# Side-chain swaps in a minibinder against Aeromonas preprotein translocase G

Target, preprotein translocase G from Aeromonas: MTITEQCIALAHHFRLGLHVESALLLPSVVEQALQALPPEQHRDAVTIVSALLACQERHDWLGLADWLAVEFATLLATLNNCSE

Starting binder: MLEKLVDAFVKSNVSLANSKKELAAVVISVARQVPAAKEILEKVEKEGGKMSREELIKNLRRVLELMFSKVLPQ

Predicted complex (target, then binder):
């Protein structure tokens, strides 16, 4: 399973209400994503992650899922293109 | 950038716990995902009930620093 597929799957778990279990997996998923992303994209990745974690603090689980499945997954999708 | 990311994760993971017991469980769950944090994991598993909330948060921060330091050096 690619890291992008893991992000999308995790977003589905958030939408299903599995908030704590899913939140505890976020650090590992983000670490793997940063490992896969070239360093020039780390600043953008951390910005997106900060936004989704702000959602977690205010219990905006659907907003968190959207950040994860849309913004973060879109950034990671560049890894599957020949653009690199 | 490491400190910013770690700060955000500490705050968000602490928010998952409603008690010191739950906070220790959060630290343990995250530490199990971090091979470099094995000593912290063992300490919290043995002594988590005797740790203050501040000590548990410090251990959580250290676990997250170990996790992300490999991908965000400095």
């Amino acid at each position: 399973m690619t890291i992008t597929e893991q992000c999308i799957a995790l977003a589905h778990h958030f939408r299903l209400g599995l908030h704590v279990e899913s939140a505890l997996l976020l650090p590992s998923v983000v670490e793997q994503a940063l490992q896969a992303l070239p360093p020039e994209q780390h600043r953008d990745a951390v910005t997106i992650v900060s936004a989704l974690l702000a959602c977690q603090e205010r219990h905006d689980w659907l907003g968190l899922a959207d950040w994860l499945a849309v913004e973060f997954a879109t950034l990671l999708a560049t890894l599957n293109n020949c653009s690199e | 950038m490491l400190e910013k990311l770690v700060d955000a994760f500490v705050k968000s993971n602490v928010s998952l716990a409603n008690s010191k017991k739950e906070l220790a469980a959060v630290v343990i769950s995250v530490a199990r995902q971090v091979p470099a944090a094995k000593e912290i994991l063992e300490k919290v598993e043995k002594e988590g009930g005797k740790m203050s909330r501040e000590e548990l948060i410090k251990n959580l921060r250290r676990v997250l620093e170990l996790m992300f330091s490999k991908v965000l050096p400095q």

Every structure described here, and every gain, loss or lack of change, was computed rather than measured.

1. The binder swap K11Q was predicted to be neutral relative to the starting design. K11, in helix 1, had rested against target E57, whereas glutamine only grazed it. The lysine had formed no salt bridge in the starting model, which may explain why its charge could be removed at no clear cost. The swap was not kept.

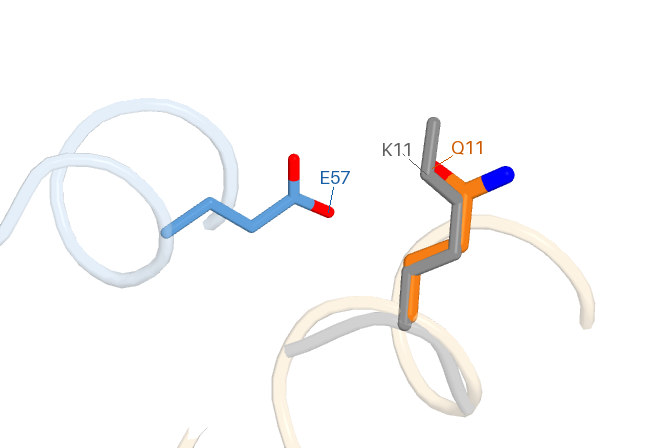
Binder swap K11Q beside target E57, with the old side chain in gray, the new one in orange and the target residue in blue. The close-ups each come from a single predicted structure, whose polar contacts are dashed; the description keeps to bonds found in a majority of the models.

2. K4W, also in helix 1, was predicted to be harmless but brought no gain. Tryptophan lay against target V46 and S50, which the lysine had scarcely reached, and binder K11 formed a salt bridge with target E57. However, binder M1 lost target R43, and binder L5 lost target V46 and V49. These changes may have offset one another.

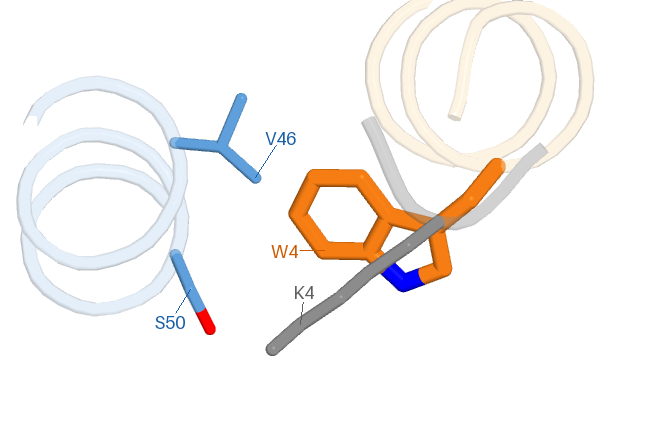
K4W on the binder, with target V46 and S50.

3. For F9W, the predicted effect was deleterious. Both rings reached from helix 1 into the same hydrophobic patch of target L26, P27, V30, V49 and L53, and the variant even added hydrogen bonds elsewhere. The contacts did not explain the decline, although the larger indole may have fitted the patch less comfortably.

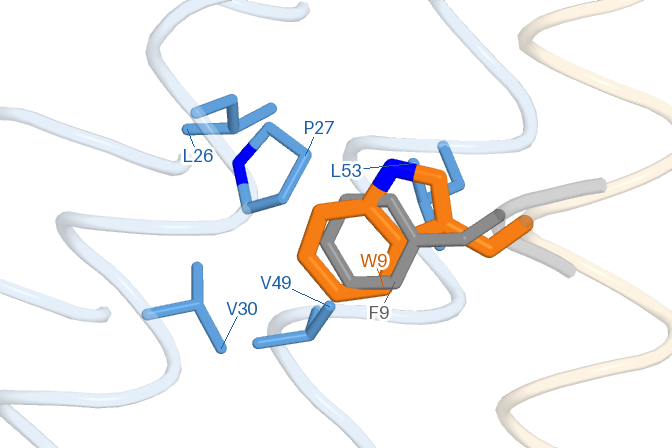
F9W among target L26, P27, V30, V49 and L53.

4. S15H came out as neutral in the prediction. The small helix 1 serine had only brushed target Q56 and E57, while histidine extended far enough to lean on E57. Closer contact with this polar residue apparently added little, and the starting design remained the best design so far.

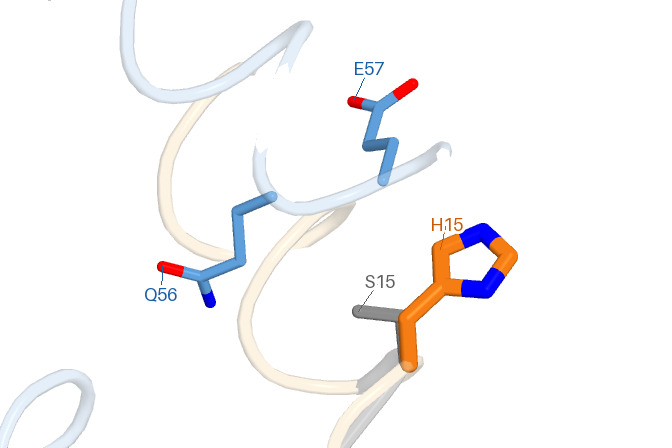
S15H next to target Q56 and E57.

5. Shortening a helix 1 side chain with L5V was predicted to be harmless. Leucine had touched target V46 and V49, and valine reached only V46. The contact with V49 therefore seemed dispensable, but the variant offered no advantage and leucine stayed.

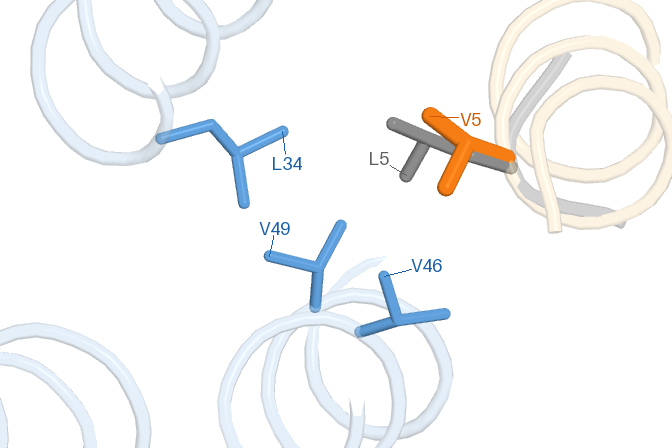
L5V with target L34, V46 and V49.

6. L16S was predicted to be harmful. The helix 1 leucine had covered target A23 and L24, whereas serine found no lasting partner. Binder S12 also lost its backbone hydrogen bond to target Q56, and a new salt bridge between binder K11 and target E57 did not compensate. A short polar side chain probably left this nonpolar surface poorly covered.

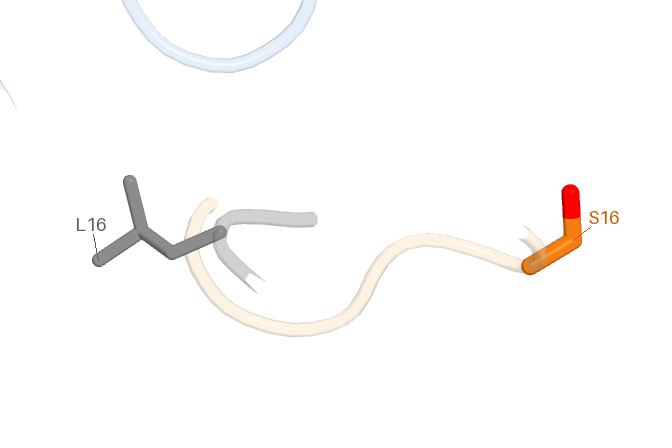
L16S, with the earlier binder overlaid on the new pose and no target residue near enough to be drawn.

7. The conservative swap K11R was predicted to be beneficial. Arginine lay against target E57 as lysine had, and also formed a salt bridge with it, while binder L5 lost touch with target V46. Lysine had made that bridge in variants 2 and 6 without an overall gain, so arginine's longer reach and broad guanidinium group may have given a better pairing. This variant became the best design so far.

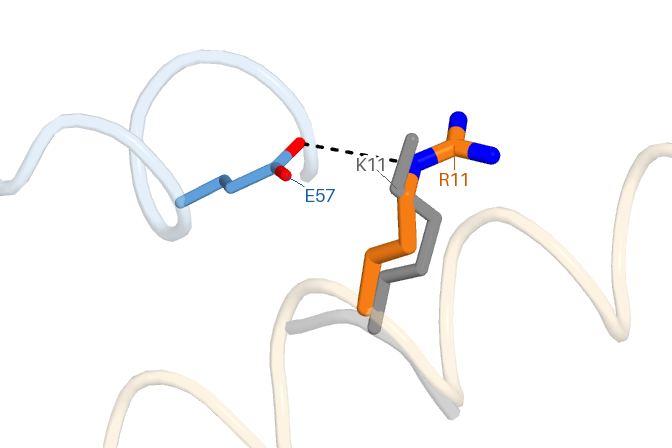
K11R beside target E57.

8. Together, A8K in helix 1 and S29N in helix 2 were predicted to be neutral against the K11R design. Binder position 8 exchanged its contact with target L53 for one with S50, and position 29 stayed on target L24. Binder L5 regained target V46, while binder S15 slipped off target E57. The contacts seemed mostly to have been redistributed, and neither swap was kept.

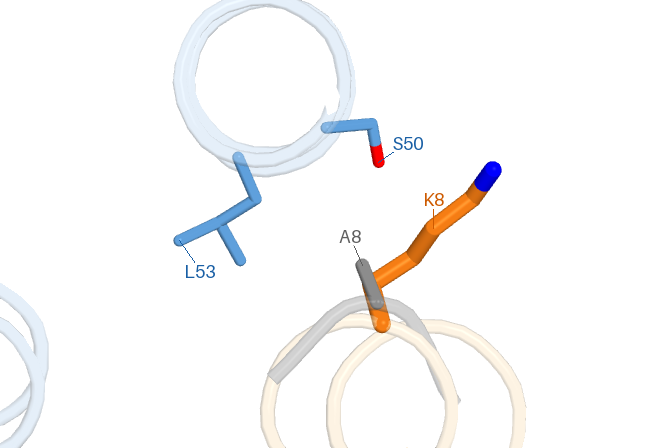
A8K with target S50 and L53.

9. S12A, in helix 1, was predicted to be helpful. Alanine preserved the contacts with target L53 and Q56, including the backbone hydrogen bond to Q56, and binder Q33 gained a hydrogen bond to the backbone of target S28. With the local contacts unchanged, one plausible reason was the removal of a hydroxyl from beside hydrophobic L53, since burying an unpaired polar group is costly. S12A joined K11R in the best design so far.

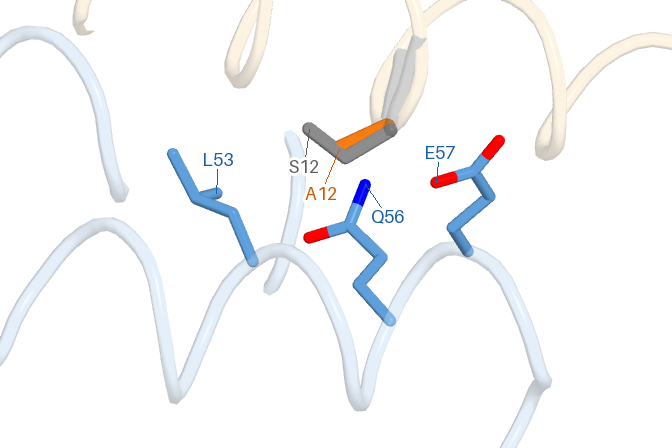
S12A near target L53, Q56 and E57.

10. In helix 4, L64F had a neutral predicted effect. Phenylalanine settled against target P27, which leucine had only skimmed in the best design so far, but binder F9 lost its contact with target L26. Extra bulk here may simply have traded one nonpolar contact for a neighbouring one, and leucine was retained.

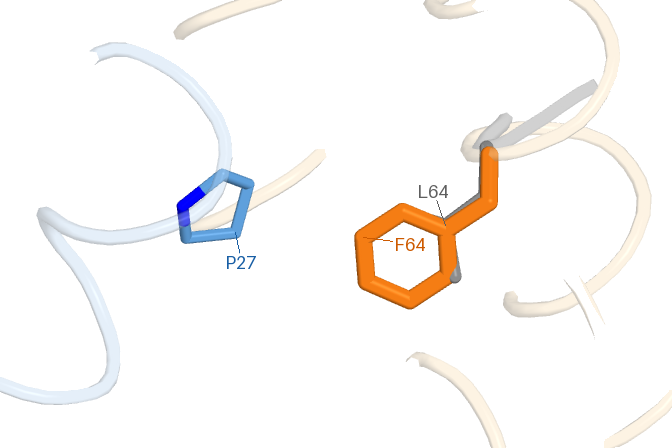
L64F beside target P27.

11. Combining L16F with M67R was predicted to be severely deleterious. At binder position 16, phenylalanine kept target V20, A23 and Q56 and reached H19 and W61, but left L24. In helix 4, R67 stayed on target P27 and S28 and replaced methionine's packing against E31 with a salt bridge. Binder A8 picked up target S50, but binder F68 lost target L34, and binder Q33 lost its hydrogen bond to target S28. The new side chains may have disturbed the hydrophobic fit, though the blame could not be divided between them.

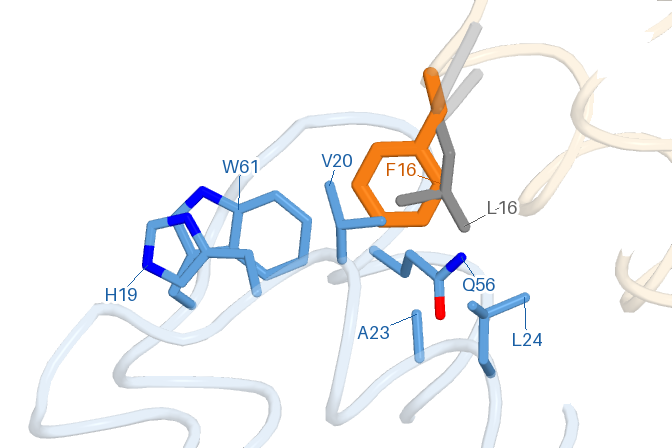
L16F among target H19, V20, A23, L24, Q56 and W61.

12. F9M was predicted to be harmless, with no gain to carry forward. Methionine held on to target P27, V30 and L53 but gave up the ring's contacts with L26 and V49. Taken with F9W, this suggested that the patch did not require an aromatic ring and accepted a slimmer, flexible side chain more readily than a bulkier one.

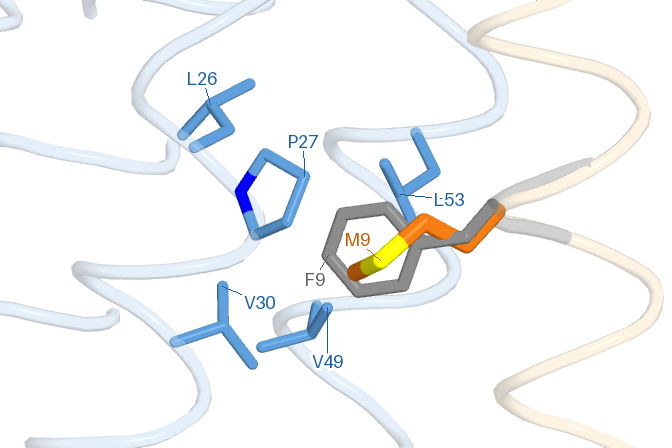
F9M with target L26, P27, V30, V49 and L53.

13. The prediction for A12G was neutral. Glycine kept the backbone hydrogen bond to target Q56 but lost alanine's packing against L53 and Q56, and binder Q33 no longer bonded to target S28. Since glycine did about as well as alanine, the earlier benefit of S12A probably owed more to losing the hydroxyl than to methyl packing or the Q33 bond. Alanine stayed.

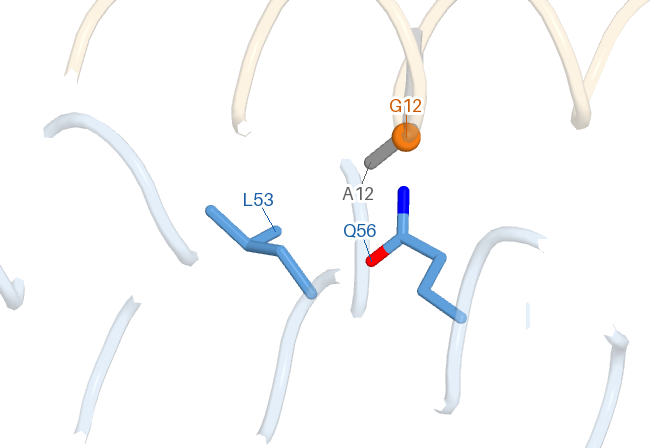
A12G next to target L53 and Q56.

14. L72I, in the loop after helix 4, was predicted to be harmless. Leucine had spanned target L34 and H42, and the beta-branched isoleucine met only L34. Keeping a hydrophobic group on L34 appeared to be enough, but nothing was gained and the swap was dropped.

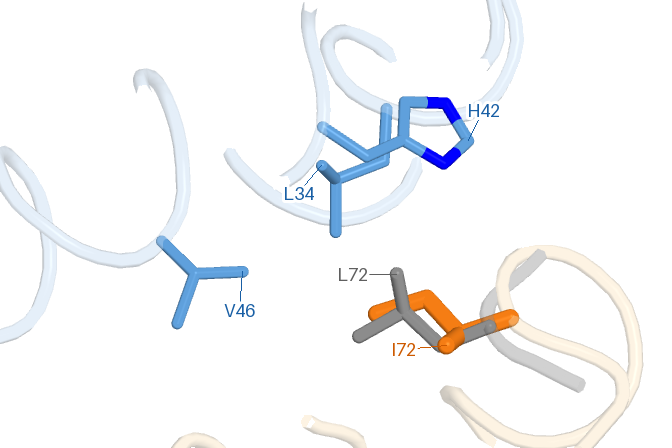
L72I with target L34, H42 and V46.

15. The pair V30M and L72T was predicted to be harmful. In binder helix 2, methionine lay against target L24 and P27, which valine had hardly reached. Threonine at binder position 72, however, lost target L34 and H42. Binder V71 shifted from target Q35 to E31, and binder Q33 lost its bond to target S28. Given the tolerance for isoleucine, lost hydrophobic cover on L34 was a plausible cause, but neither swap was tested alone.

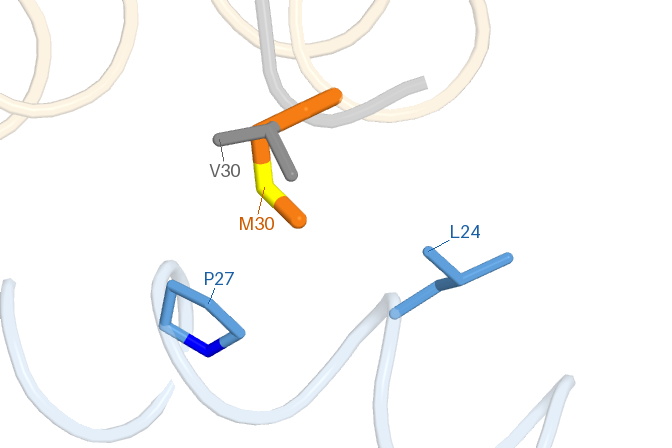
Binder swap V30M beside target L24 and P27.

16. K4E and F9M together were predicted to be beneficial. Binder K4 had lacked a stable partner, whereas glutamate formed a salt bridge with target R43 and rested on V46. Binder M9 again met target P27, V30 and L53. F9M alone had been neutral on the same background, so the gain likely came from placing a negative charge near R43, either by itself or in concert with the methionine. Both swaps entered the best design so far.

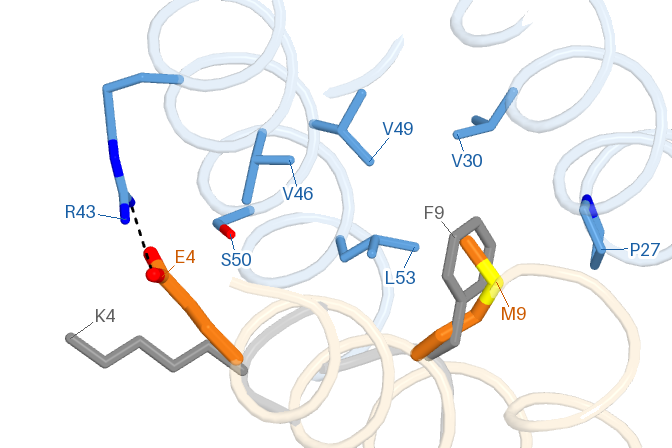
K4E and F9M with target P27, V30, R43, V46, V49, S50 and L53.

17. R11L with L16F was predicted to be very harmful. Leucine at binder position 11 could not form the salt bridge with target E57 and made only glancing contact. Binder F16 kept target A23 and Q56 and, as before, gained W61 while leaving L24. Both variants containing L16F had now fared badly, which cast suspicion on the ring, but the lost salt bridge could also have accounted for this decline.

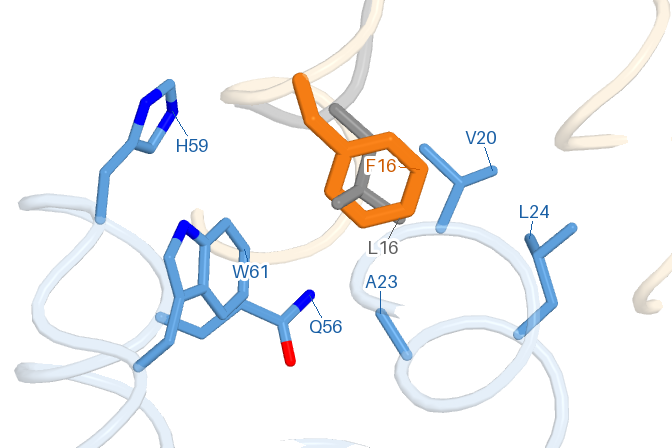
L16F among target V20, A23, L24, Q56, H59 and W61.

18. A strongly deleterious effect was predicted for M1R with V71A. The binder's N-terminal methionine had lain across target H42, R43 and V46, while arginine merely grazed V46. In helix 4, alanine kept only a trace of valine's contact with target L34 and none with Q35. Binder E4 lost target R43 and V46, and binder L16 lost target Q56, although binder L64 gained target P27. Repulsion near R43 and reduced hydrophobic cover may both have contributed, and neither swap was kept.

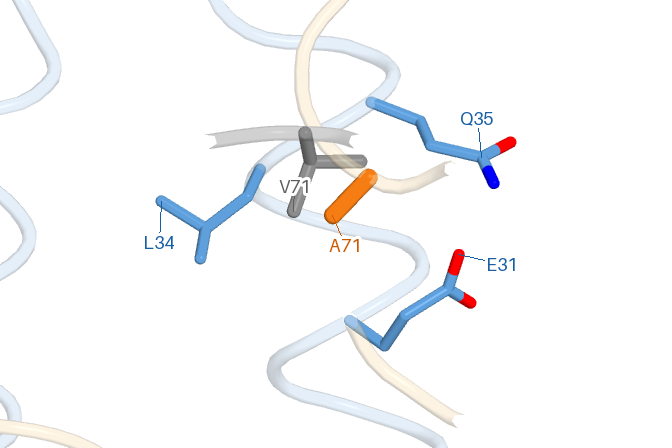
V71A with target E31, L34 and Q35.

19. V26I and Q33G, both in helix 2, were predicted to be neutral as a pair. Isoleucine sat on target L24 just as valine had. Glycine gave up glutamine's hydrogen bonds to the backbone of target L24 and S28, and binder L16 also lost L24. Those bonds may have contributed little, or the larger isoleucine may have made up for them. The best design so far was unchanged.

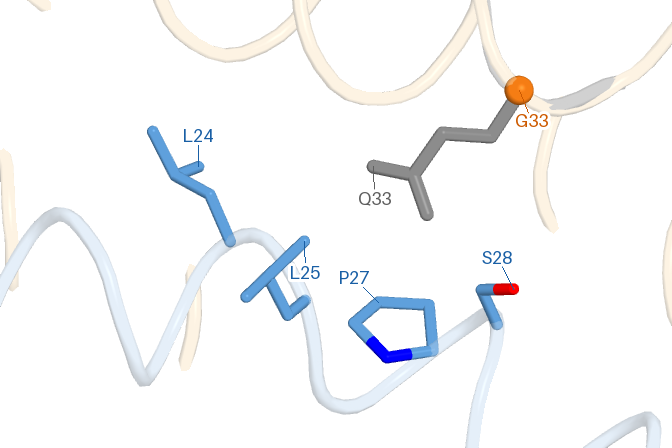
Q33G near target L24, L25, P27 and S28.

Variant 16 was the best design overall. It carried K4E, F9M, K11R and S12A, was predicted to be far better than the starting design, and had a confidently modelled interface.

Final binder: MLEELVDAMVRANVSLANSKKELAAVVISVARQVPAAKEILEKVEKEGGKMSREELIKNLRRVLELMFSKVLPQ

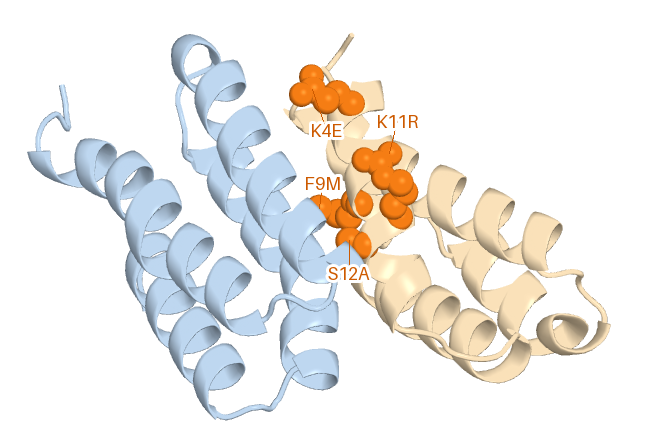
The whole final complex, with the target in pale blue, the binder in pale orange and the side chains from K4E, F9M, K11R and S12A as orange spheres.

Against this target, the predictions favored a hydrophobic face on binder helix 1, flanked by complementary charges. Arginine at binder position 11, opposite target E57, helped as a single swap. Glutamate at position 4, opposite target R43, helped in company with F9M. Binder position 9 accepted methionine or phenylalanine against target P27, V30 and L53, and position 12 did better with alanine or glycine than with serine. Leucine was the best residue tried at position 16, over target A23 and L24.

The favored designs also kept nonpolar side chains near both ends of the binder. M1 covered target H42, R43 and V46, while binder M67, F68, V71 and L72 lay along the target surface formed by P27, E31, L34 and their neighbours. Isoleucine could stand in at position 72. Support for M1, M67 and V71 came from contacts and paired swaps only, and F68 was never varied. Binder positions 5, 15 and 64 tolerated the single swaps tried, as did positions 8, 26, 29 and 33 in pairs.

The predictions argued against tryptophan at binder position 9 and serine at position 16. They also disfavored V30M with L72T and, more strongly, M1R with V71A and both pairs containing L16F. Added bulk often brought new contacts without improving the design, so the better prospects lay in matching the target's charges while preserving the fit of the hydrophobic side chains.